The target is a Nif11 domain-containing protein from Spirochaetota, and the sequence used here may be just one domain of it. The binder is an antibody Fv, made of the variable domains of a heavy chain (HC) and a light chain (LC).

Target sequence: MNNAKDFITKIQTDSSFRISLYEYDKKNDLFDFLKESGYSFTEIELENTLNQMLTRCQYQEIGEQLETIKIWWNMLLM

Starting design: VH: EVQLVESGGGLVQPGGSLRLSCAASGFTFDEYGMSWVRQAPGKGLEWVANIKARRGKKYYLDSLKGRFTISRDNAKNSLYLQMNSLRAEDTAVYYCARIDIFLLNPIVPWGQGTLVTVSS VL: DIQMTQSPSSLSASVGDRVTITCRASQGIQMGVAWYQQKPGKAPKLLLYAASILHSGVPSRFSGSGSGTDFTLTISSLQPEDFATYYCQQGKKYPYTFGQGTKVEIK

Structure prediction before any mutation:
């Protein structure tokens, strides 16, 4: 099963996957999709992983991308 | 260079119909949601409709449901707005625009717009 | 529906002035605000998204802040090309809604 880092990496590298996420407005529906796609992680694990990657980031463009993912996630409805 | 070019605007009588088209180029059209936004002369911006890329789910301003239909043809890189039962208050410049999901759905870029005038 | 209320509706300013435009959402929208610039006869241009993130190619004199319901667009030193109408827009919930606009005019 793919973890939260695998999910973030997939968002960064696979445009088809990114567009699939666009279809979801609610976290519950998105988690159902992610489970079907072979991902297993909690919301806390995702938040921790994003924060860890942001702390280690050396490039402005990558940091902005990670911040955008973090904001997007926090704006989804339950 | 991303380009969105609207067409199909014009003068139409109340109760009439009009179909707007938007030709997209410079990006992978089927990966992005698309939007129509309108602006009545001298007025502010008003969102009309969105269509998502993958499943094509459609969202409308409530007052326009049943009269307006957004659609897309990904093979032709084209977005459409079918407008029926037109009213004077539908007079506006209609903008075709792209939605970027990882920018928290801002509307970017916008076409130049096409004018729809509904008048007797 | 989420109403976006901009203030002021218009303002006059001189080149070099610091300009602040505010936008208030009728419900909490977290960081779900974009700001647009529109010049007469032109389509709107994206300035900022996610309340504070500068869109590619936009000058660094533009900045945004806010979270929840209260949002601010700031131009730190107004330039001649900045005389335009500015709109905030929420994309958190359908229907998407815009503020009524703020016209920035030369003094």
């Amino acid at each position: 099963m793919n973890n939260a880092k695998d999910f973030i990496t997939k968002i960064q590298t696979d445009s088809s996957f990114r567009i699939s996420l666009y279809e979801y407005d609610k976290k519950n529906d998105l988690f159902d999709f992610l489970k079907e796609s072979g991902y297993s992680f909690t919301e806390i694990e995702l938040e921790n992983t994003l924060n860890q990657m942001l702390t280690r980031c050396q490039y402005q463009e990558i940091g902005e991308q990670l911040e955008t993912i973090k904001i997007w996630w926090n704006m989804l409805l339950m | 260079e991303v380009q969105l070019v609207e067409s199909g605007g014009g003068l139409v009588q109340p109760g009439g119909s009009l179909r707007l088209s938007c030709a997209a180029s410079g990006f992978t059209f089927d990966e992005y949601g698309m939007s129509w936004v309108r602006q009545a002369p001298g007025k502010g911006l008003e969102w009309v409709a969105n269509i998502k890329a993958r499943r094509g789910k459609k969202y409308y301003l409530d007052s326009l449901k049943g009269r307006f239909t957004i659609s897309r043809d990904n093979a032709k890189n084209s977005l459409y707005l079918q407008m029926n039962s037109l009213r004077a208050e539908d007079t506006a410049v209609y903008y075709c625009a792209r939605i970027d999901i990882f920018l928290l759905n801002p509307i970017v870029p916008w076409g130049q717009g096409t004018l729809v005038t509904v008048s007797s | 529906d989420i109403q976006m209320t901009q203030s002021p509706s218009s303002l006059s300013a001189s080149v070099g002035d610091r300009v602040t435009i505010t936008c208030r959402a009728s419900q909490g929208i977290q960081m779900g605000v974009a700001w647009y610039q529109q010049k007469p006869g032109k389509a709107p241009k994206l300035l900022l998204y996610a309340a504070s993130i500068l869109h590619s190619g936009v000058p660094s004199r533009f900045s945004g802040s806010g979270s929840g319901t209260d949002f601010t667009l700031t131009i730190s030193s107004l330039q001649p090309e900045d005389f335009a109408t500015y709109y905030c827009q929420q994309g958190k919930k359908y229907p998407y809604t815009f503020g009524q606009g703020t016209k920035v005019e030369i003094k």

Numbering runs sequentially along each chain and follows no antibody scheme. The site is mostly helical and draws on two stretches of the target, roughly S16 to D25 and E64 to L77. Every structure and binding outcome described here comes from computation rather than experiment.

Each mutant is built on, and compared with, the best design so far, called the working design. At first this is the starting design, which the modelling cannot place on the target with confidence.

## Mutant 1: HC position 33

The HC G33->A mutant, set against the working design, is predicted to be a roughly equivalent binder. The change adds a methyl group in CDR-H1, but the alanine finds no lasting contact with the target. Glycine stays.

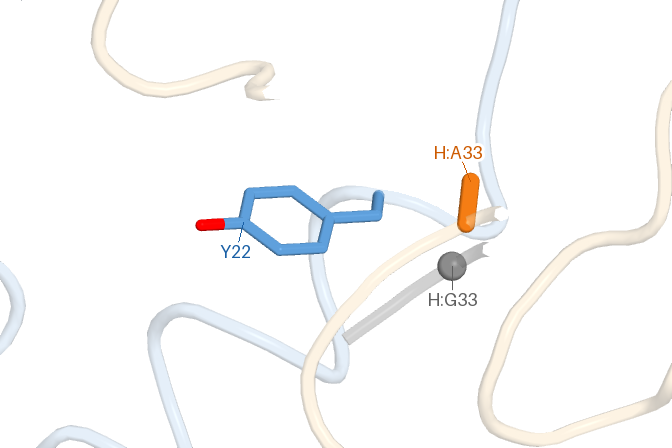
HC G33->A near target Y22, with the old side chain in gray, the new one in orange and target residues in blue. Each close-up shows one of several predicted models, with close polar atoms joined by dashes; a bond that most other predictions lack is treated as absent in the text.

## Mutant 2: HC positions 52 to 54

With HC K52->G/A53->R/R54->Y, predicted affinity falls relative to the working design. These changes rearrange the charge and bulk of CDR-H2. Neither version has a reliable pose, so contacts cannot explain the drop, and no single change can be blamed. All three are discarded.

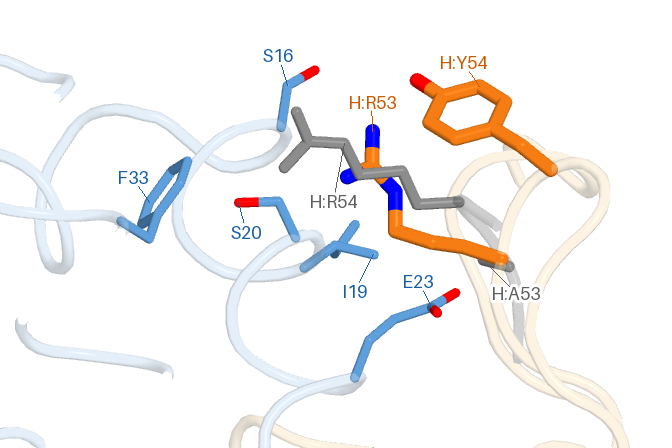
HC A53->R/R54->Y, shown with target S16, I19, S20, E23 and F33.

## Mutant 3: HC position 31

The HC E31->D mutant is expected to bind about as strongly as the working design. This CDR-H1 side chain keeps its negative charge and becomes one carbon shorter. The pose is uncertain both before and after, leaving no contacts to interpret, and glutamate stays.

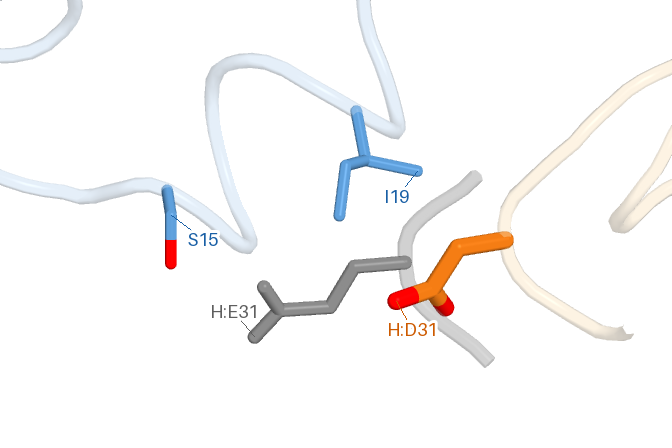
HC E31->D beside target S15 and I19.

## Mutant 4: LC position 53

The LC I53->F mutant is a stronger predicted binder than the working design. Where there was no dependable pose, the model now shows this CDR-L2 phenylalanine resting against target I71. A broad aromatic ring can cover an exposed hydrophobic side chain on a helix, which may help settle the binder in place. This mutant becomes the working design.

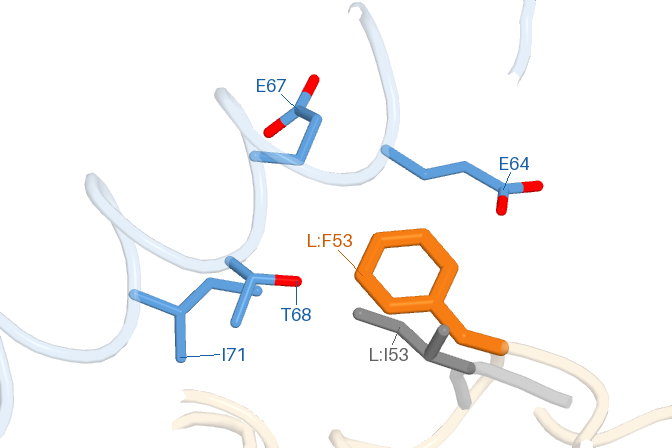
LC I53->F with target E64, E67, T68 and I71.

## Mutant 5: HC position 32

For HC Y32->V, computed affinity roughly matches that of the working design. Neither the tyrosine nor the smaller valine keeps a contact with the target, so the ring at this CDR-H1 position seems to contribute little directly. The change is not kept.

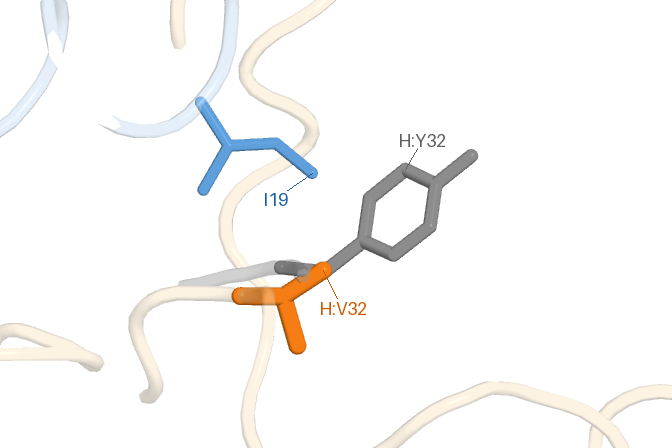
HC Y32->V near target I19.

## Mutant 6: LC position 92

The LC K92->F mutant is predicted to bind more strongly than the working design. Both residues at this CDR-L3 position lie against target M75, so the partner stays the same while the chemistry changes. Methionine's nonpolar, sulfur-containing side chain pairs well with aromatic rings, and probably suits phenylalanine better than charged lysine. LC F53 also picks up a contact with target T68. The change is carried forward.

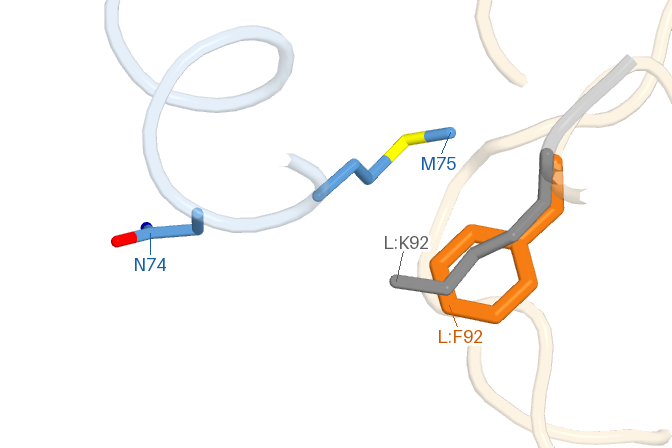
LC K92->F next to target N74 and M75.

## Mutant 7: HC position 52

Set against the working design, HC K52->N gives an essentially equivalent binder in the model. In CDR-H2, the lysine hydrogen-bonds to the backbone of target Y22, leans on target E23 and forms a salt bridge with target D25. Asparagine keeps only the E23 contact, while HC Y59 comes to rest on D25.

That new packing may compensate, or the lysine's bonds may be worth little, since water competes for exposed polar groups. Lysine stays.

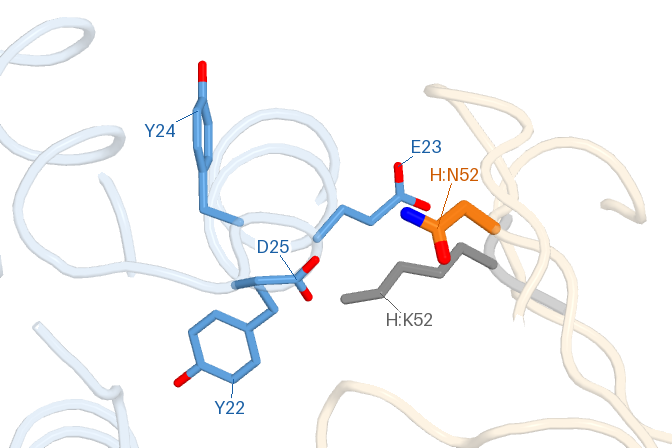
HC K52->N with target Y22, E23, Y24 and D25.

## Mutant 8: HC positions 101, 102 and 104

With HC I101->E/F102->Q/L104->V, predicted affinity rises far above that of the working design. All three changes are in CDR-H3. HC E101 lies against target Y22, as the isoleucine did. HC Q102 keeps the phenylalanine's contact with target R18 but gives up target I11. At HC 104, leucine touched target I71 and W72, whereas valine nestles among T68, I71 and M75. Elsewhere, HC A53 loses a backbone hydrogen bond to target E23, and LC F53 leaves target T68.

Polar side chains plausibly suit the neighborhood of an arginine and a tyrosine hydroxyl, and compact valine may fit the helix surface better. Because the changes arrive together, none can take the credit alone. All three enter the working design.

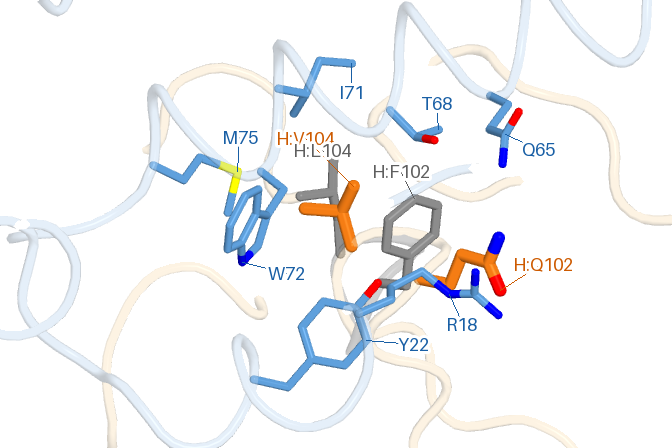
HC F102->Q/L104->V among target R18, Y22, Q65, T68, I71, W72 and M75.

## Mutant 9: LC position 31

The LC M31->T mutant is expected to bind about as well as the working design. Methionine in CDR-L1 reaches target I71, which the shorter threonine only grazes. LC Q30 moves its hydrogen bond from the backbone of target N74 to the side chain and loses target M75. Meanwhile, HC Q102 gains a backbone hydrogen bond to target T68, and LC F53 touches T68 again. Gains and losses appear to balance, and methionine stays.

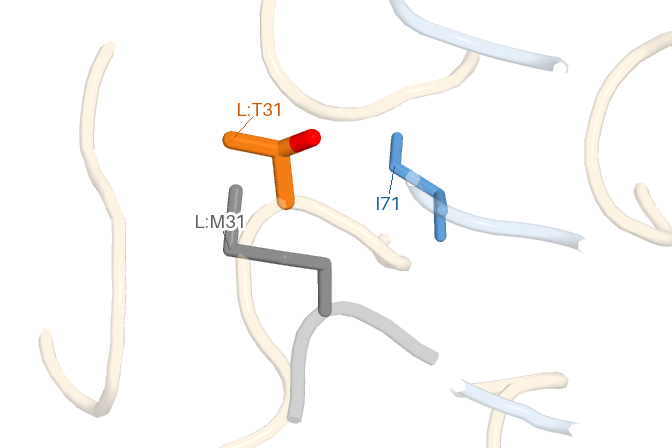
LC M31->T beside target I71.

## Mutant 10: HC position 53

The HC A53->R mutant is a weaker predicted binder than the working design. The CDR-H2 alanine only brushes target E23. Arginine forms a salt bridge with it, hydrogen-bonds to the backbone of target I19, and lies along I19 and Y22. LC F53 also gains target T68, and LC F92 gains target I71 and N74.

However, HC R54 and R55 both lose their backbone hydrogen bonds to target E23, and R55 no longer packs against it. The likely reading is that making room for arginine disturbs the loop's grip, at a cost the new contacts do not repay. Always check what a change does to its neighbors. Alanine stays.

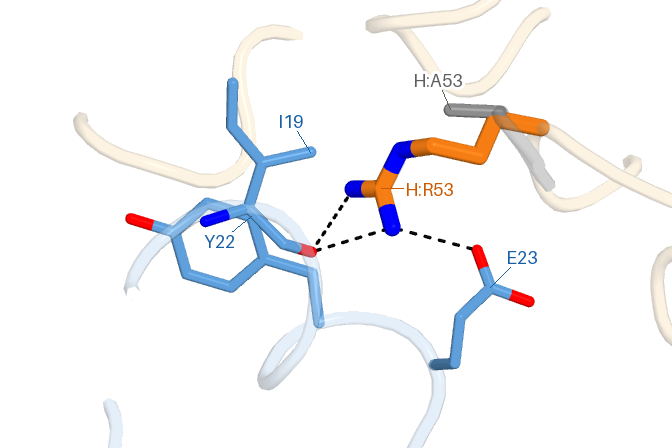
HC A53->R with target I19, Y22 and E23.

## Mutant 11: LC position 31

For LC M31->L, modelled affinity is about level with the working design. Leucine is hydrophobic, similar in size to methionine, and meets target I71 as methionine does. Together with the threonine result, this suggests a tolerant position. The working design is unchanged.

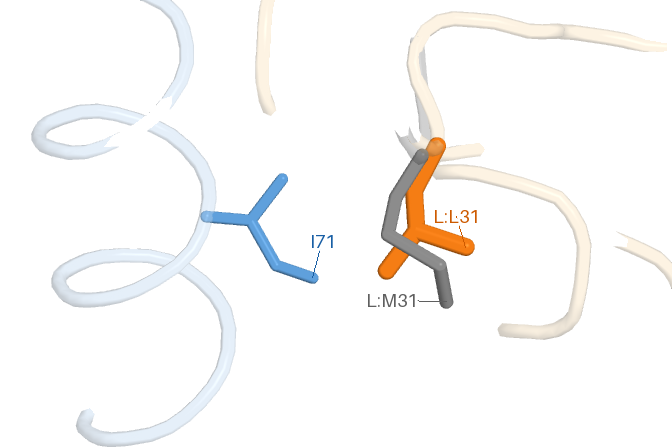
LC M31->L beside target I71.

## Mutant 12: HC position 104

The HC V104->S mutant is predicted to bind less strongly than the working design. Valine contacts target T68, I71 and M75, but serine keeps only M75, and LC Q30 loses its own contact with M75. A small polar side chain probably leaves this largely nonpolar patch poorly covered. The result supports hydrophobic bulk at this CDR-H3 position, though it does not tell us whether valine beats the earlier leucine. Valine stays.

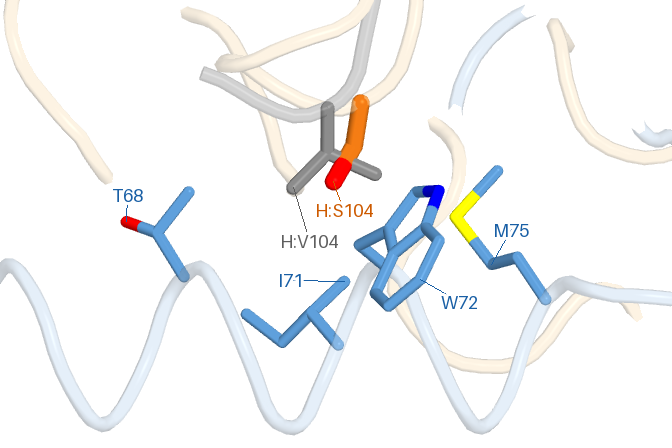
HC V104->S with target T68, I71, W72 and M75.

## Mutant 13: HC position 55

HC R55->K yields a binder that is computed to be on a par with the working design. Lysine preserves the positive charge in CDR-H2, the packing against target E23 and the backbone hydrogen bond to it. Only arginine's hydrogen bond to target Y24 goes, and it appears dispensable. The change is not adopted.

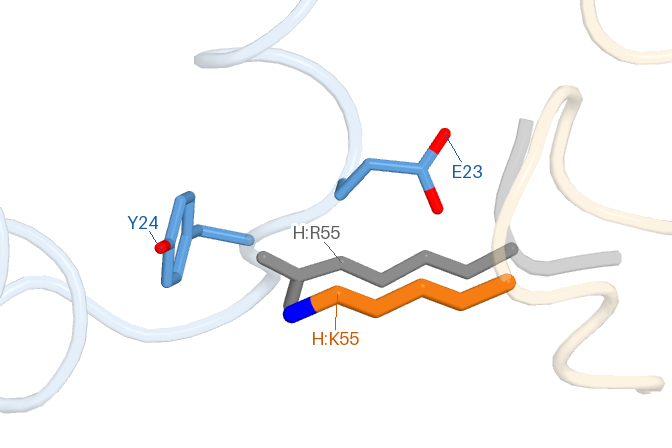
HC R55->K next to target E23 and Y24.

## Mutant 14: LC position 93

With LC K93->S, predicted affinity stays close to that of the working design. Although this CDR-L3 position adjoins LC F92, neither lysine nor serine holds a contact with the target, which fits the lack of effect. Lysine stays.

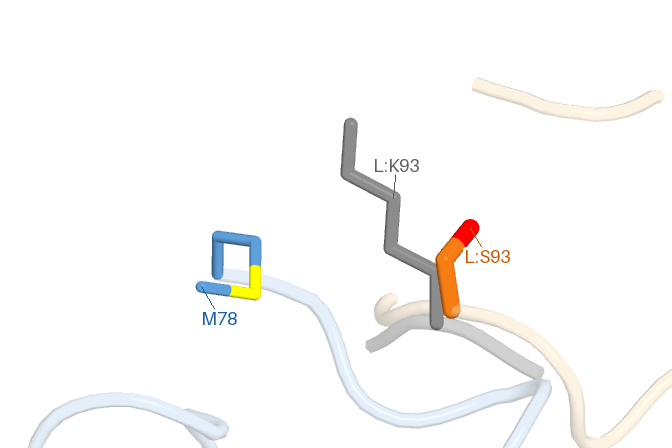
LC K93->S near target M78.

## Mutant 15: LC position 32

The LC G32->Y mutant is expected to bind far less strongly than the working design. The CDR-L1 glycine sits just within reach of target M75, and with tyrosine the model can no longer place the binder reliably. There may be no room for a ring, or the loop may need a backbone shape that glycine allows. Without a trustworthy pose we cannot tell which. Glycine stays.

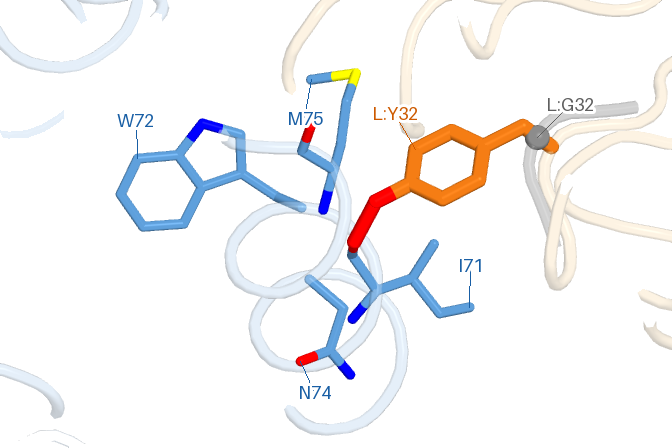
LC G32->Y with target I71, W72, N74 and M75.

## Mutant 16: LC position 91

The LC G91->V mutant, set against the working design, is predicted to be a stronger binder. Glycine and valine alike make only marginal contact with target M75, so the contacts do not explain the gain. Valine might stiffen CDR-L3 or fill space within the binder, but that is conjecture. The change joins the working design.

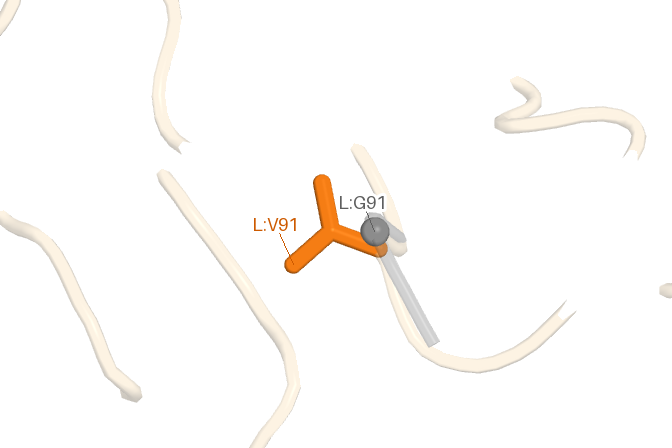
LC G91->V, with no target residue close enough to be drawn.

## Mutant 17: HC position 30

For HC D30->S, computed affinity is much the same as for the working design. Neither residue at this CDR-H1 position engages the target consistently, and removing the negative charge makes little apparent difference. Aspartate stays.

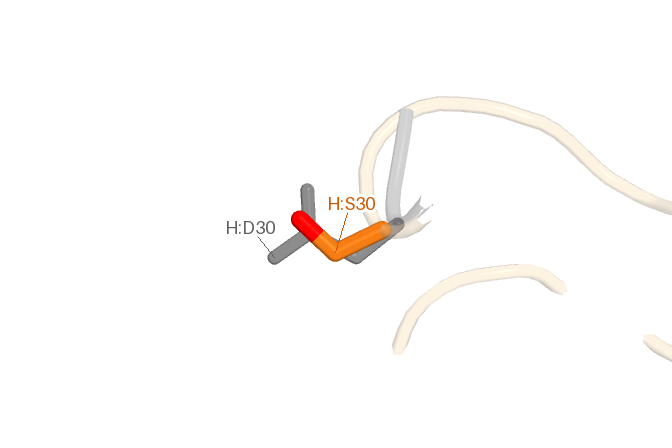
HC D30->S, with no target residue near enough to appear.

## The resulting design

The best design overall is mutant 16, which carries HC I101->E/F102->Q/L104->V and LC I53->F/G91->V/K92->F. It is predicted to bind far better than the starting design, and its interface is modelled with confidence.

Final design: VH: EVQLVESGGGLVQPGGSLRLSCAASGFTFDEYGMSWVRQAPGKGLEWVANIKARRGKKYYLDSLKGRFTISRDNAKNSLYLQMNSLRAEDTAVYYCARIDEQLVNPIVPWGQGTLVTVSS VL: DIQMTQSPSSLSASVGDRVTITCRASQGIQMGVAWYQQKPGKAPKLLLYAASFLHSGVPSRFSGSGSGTDFTLTISSLQPEDFATYYCQQVFKYPYTFGQGTKVEIK

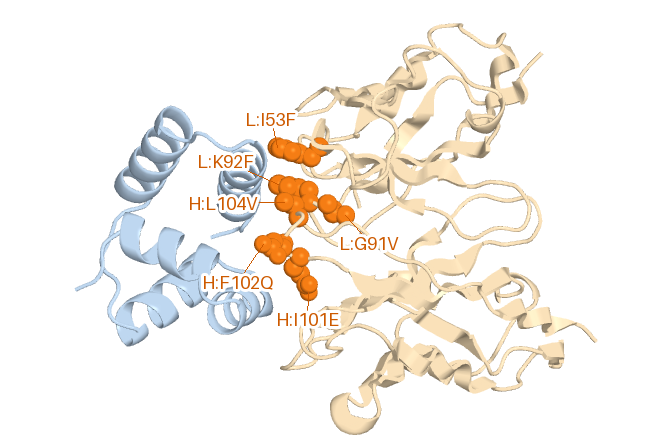
The whole final complex, with the target in pale blue, the binder in pale orange and side chains that differ from the start as orange spheres.

## What this target wants from a binder

The predictions favor nonpolar cover for the target helix bearing T68, I71 and M75. HC 104 wants a hydrophobic side chain such as valine, and LC 92 an aromatic one against M75. Phenylalanine is also favored at LC 53, although in the final model it lies against target E64 and E67 rather than I71. LC Q30 hydrogen-bonds to the backbone of target N74, and LC 31, next to target I71, accepts methionine, leucine or threonine. Valine is preferred to glycine at LC 91, for reasons that remain unclear.

The other stretch is met mostly by polar residues. HC E101 rests on target Y22 and HC Q102 hydrogen-bonds to target R18, a pairing supported only as part of the triple change. HC E31 lies against target I19. In CDR-H2, HC R54 and R55 hold target E23 through backbone hydrogen bonds, while HC K52, K57 and Y59 gather around target D25. The backbone bonds seem to matter more than the particular side chains tested at HC 52 and 55.

The predictions argue against serine at HC 104, and against putting arginine at HC 53 or tyrosine at LC 32, where small residues sit close to the target. The changes tried at positions without steady target contact, HC 30, 32 and 33 and LC 93, bring no predicted benefit.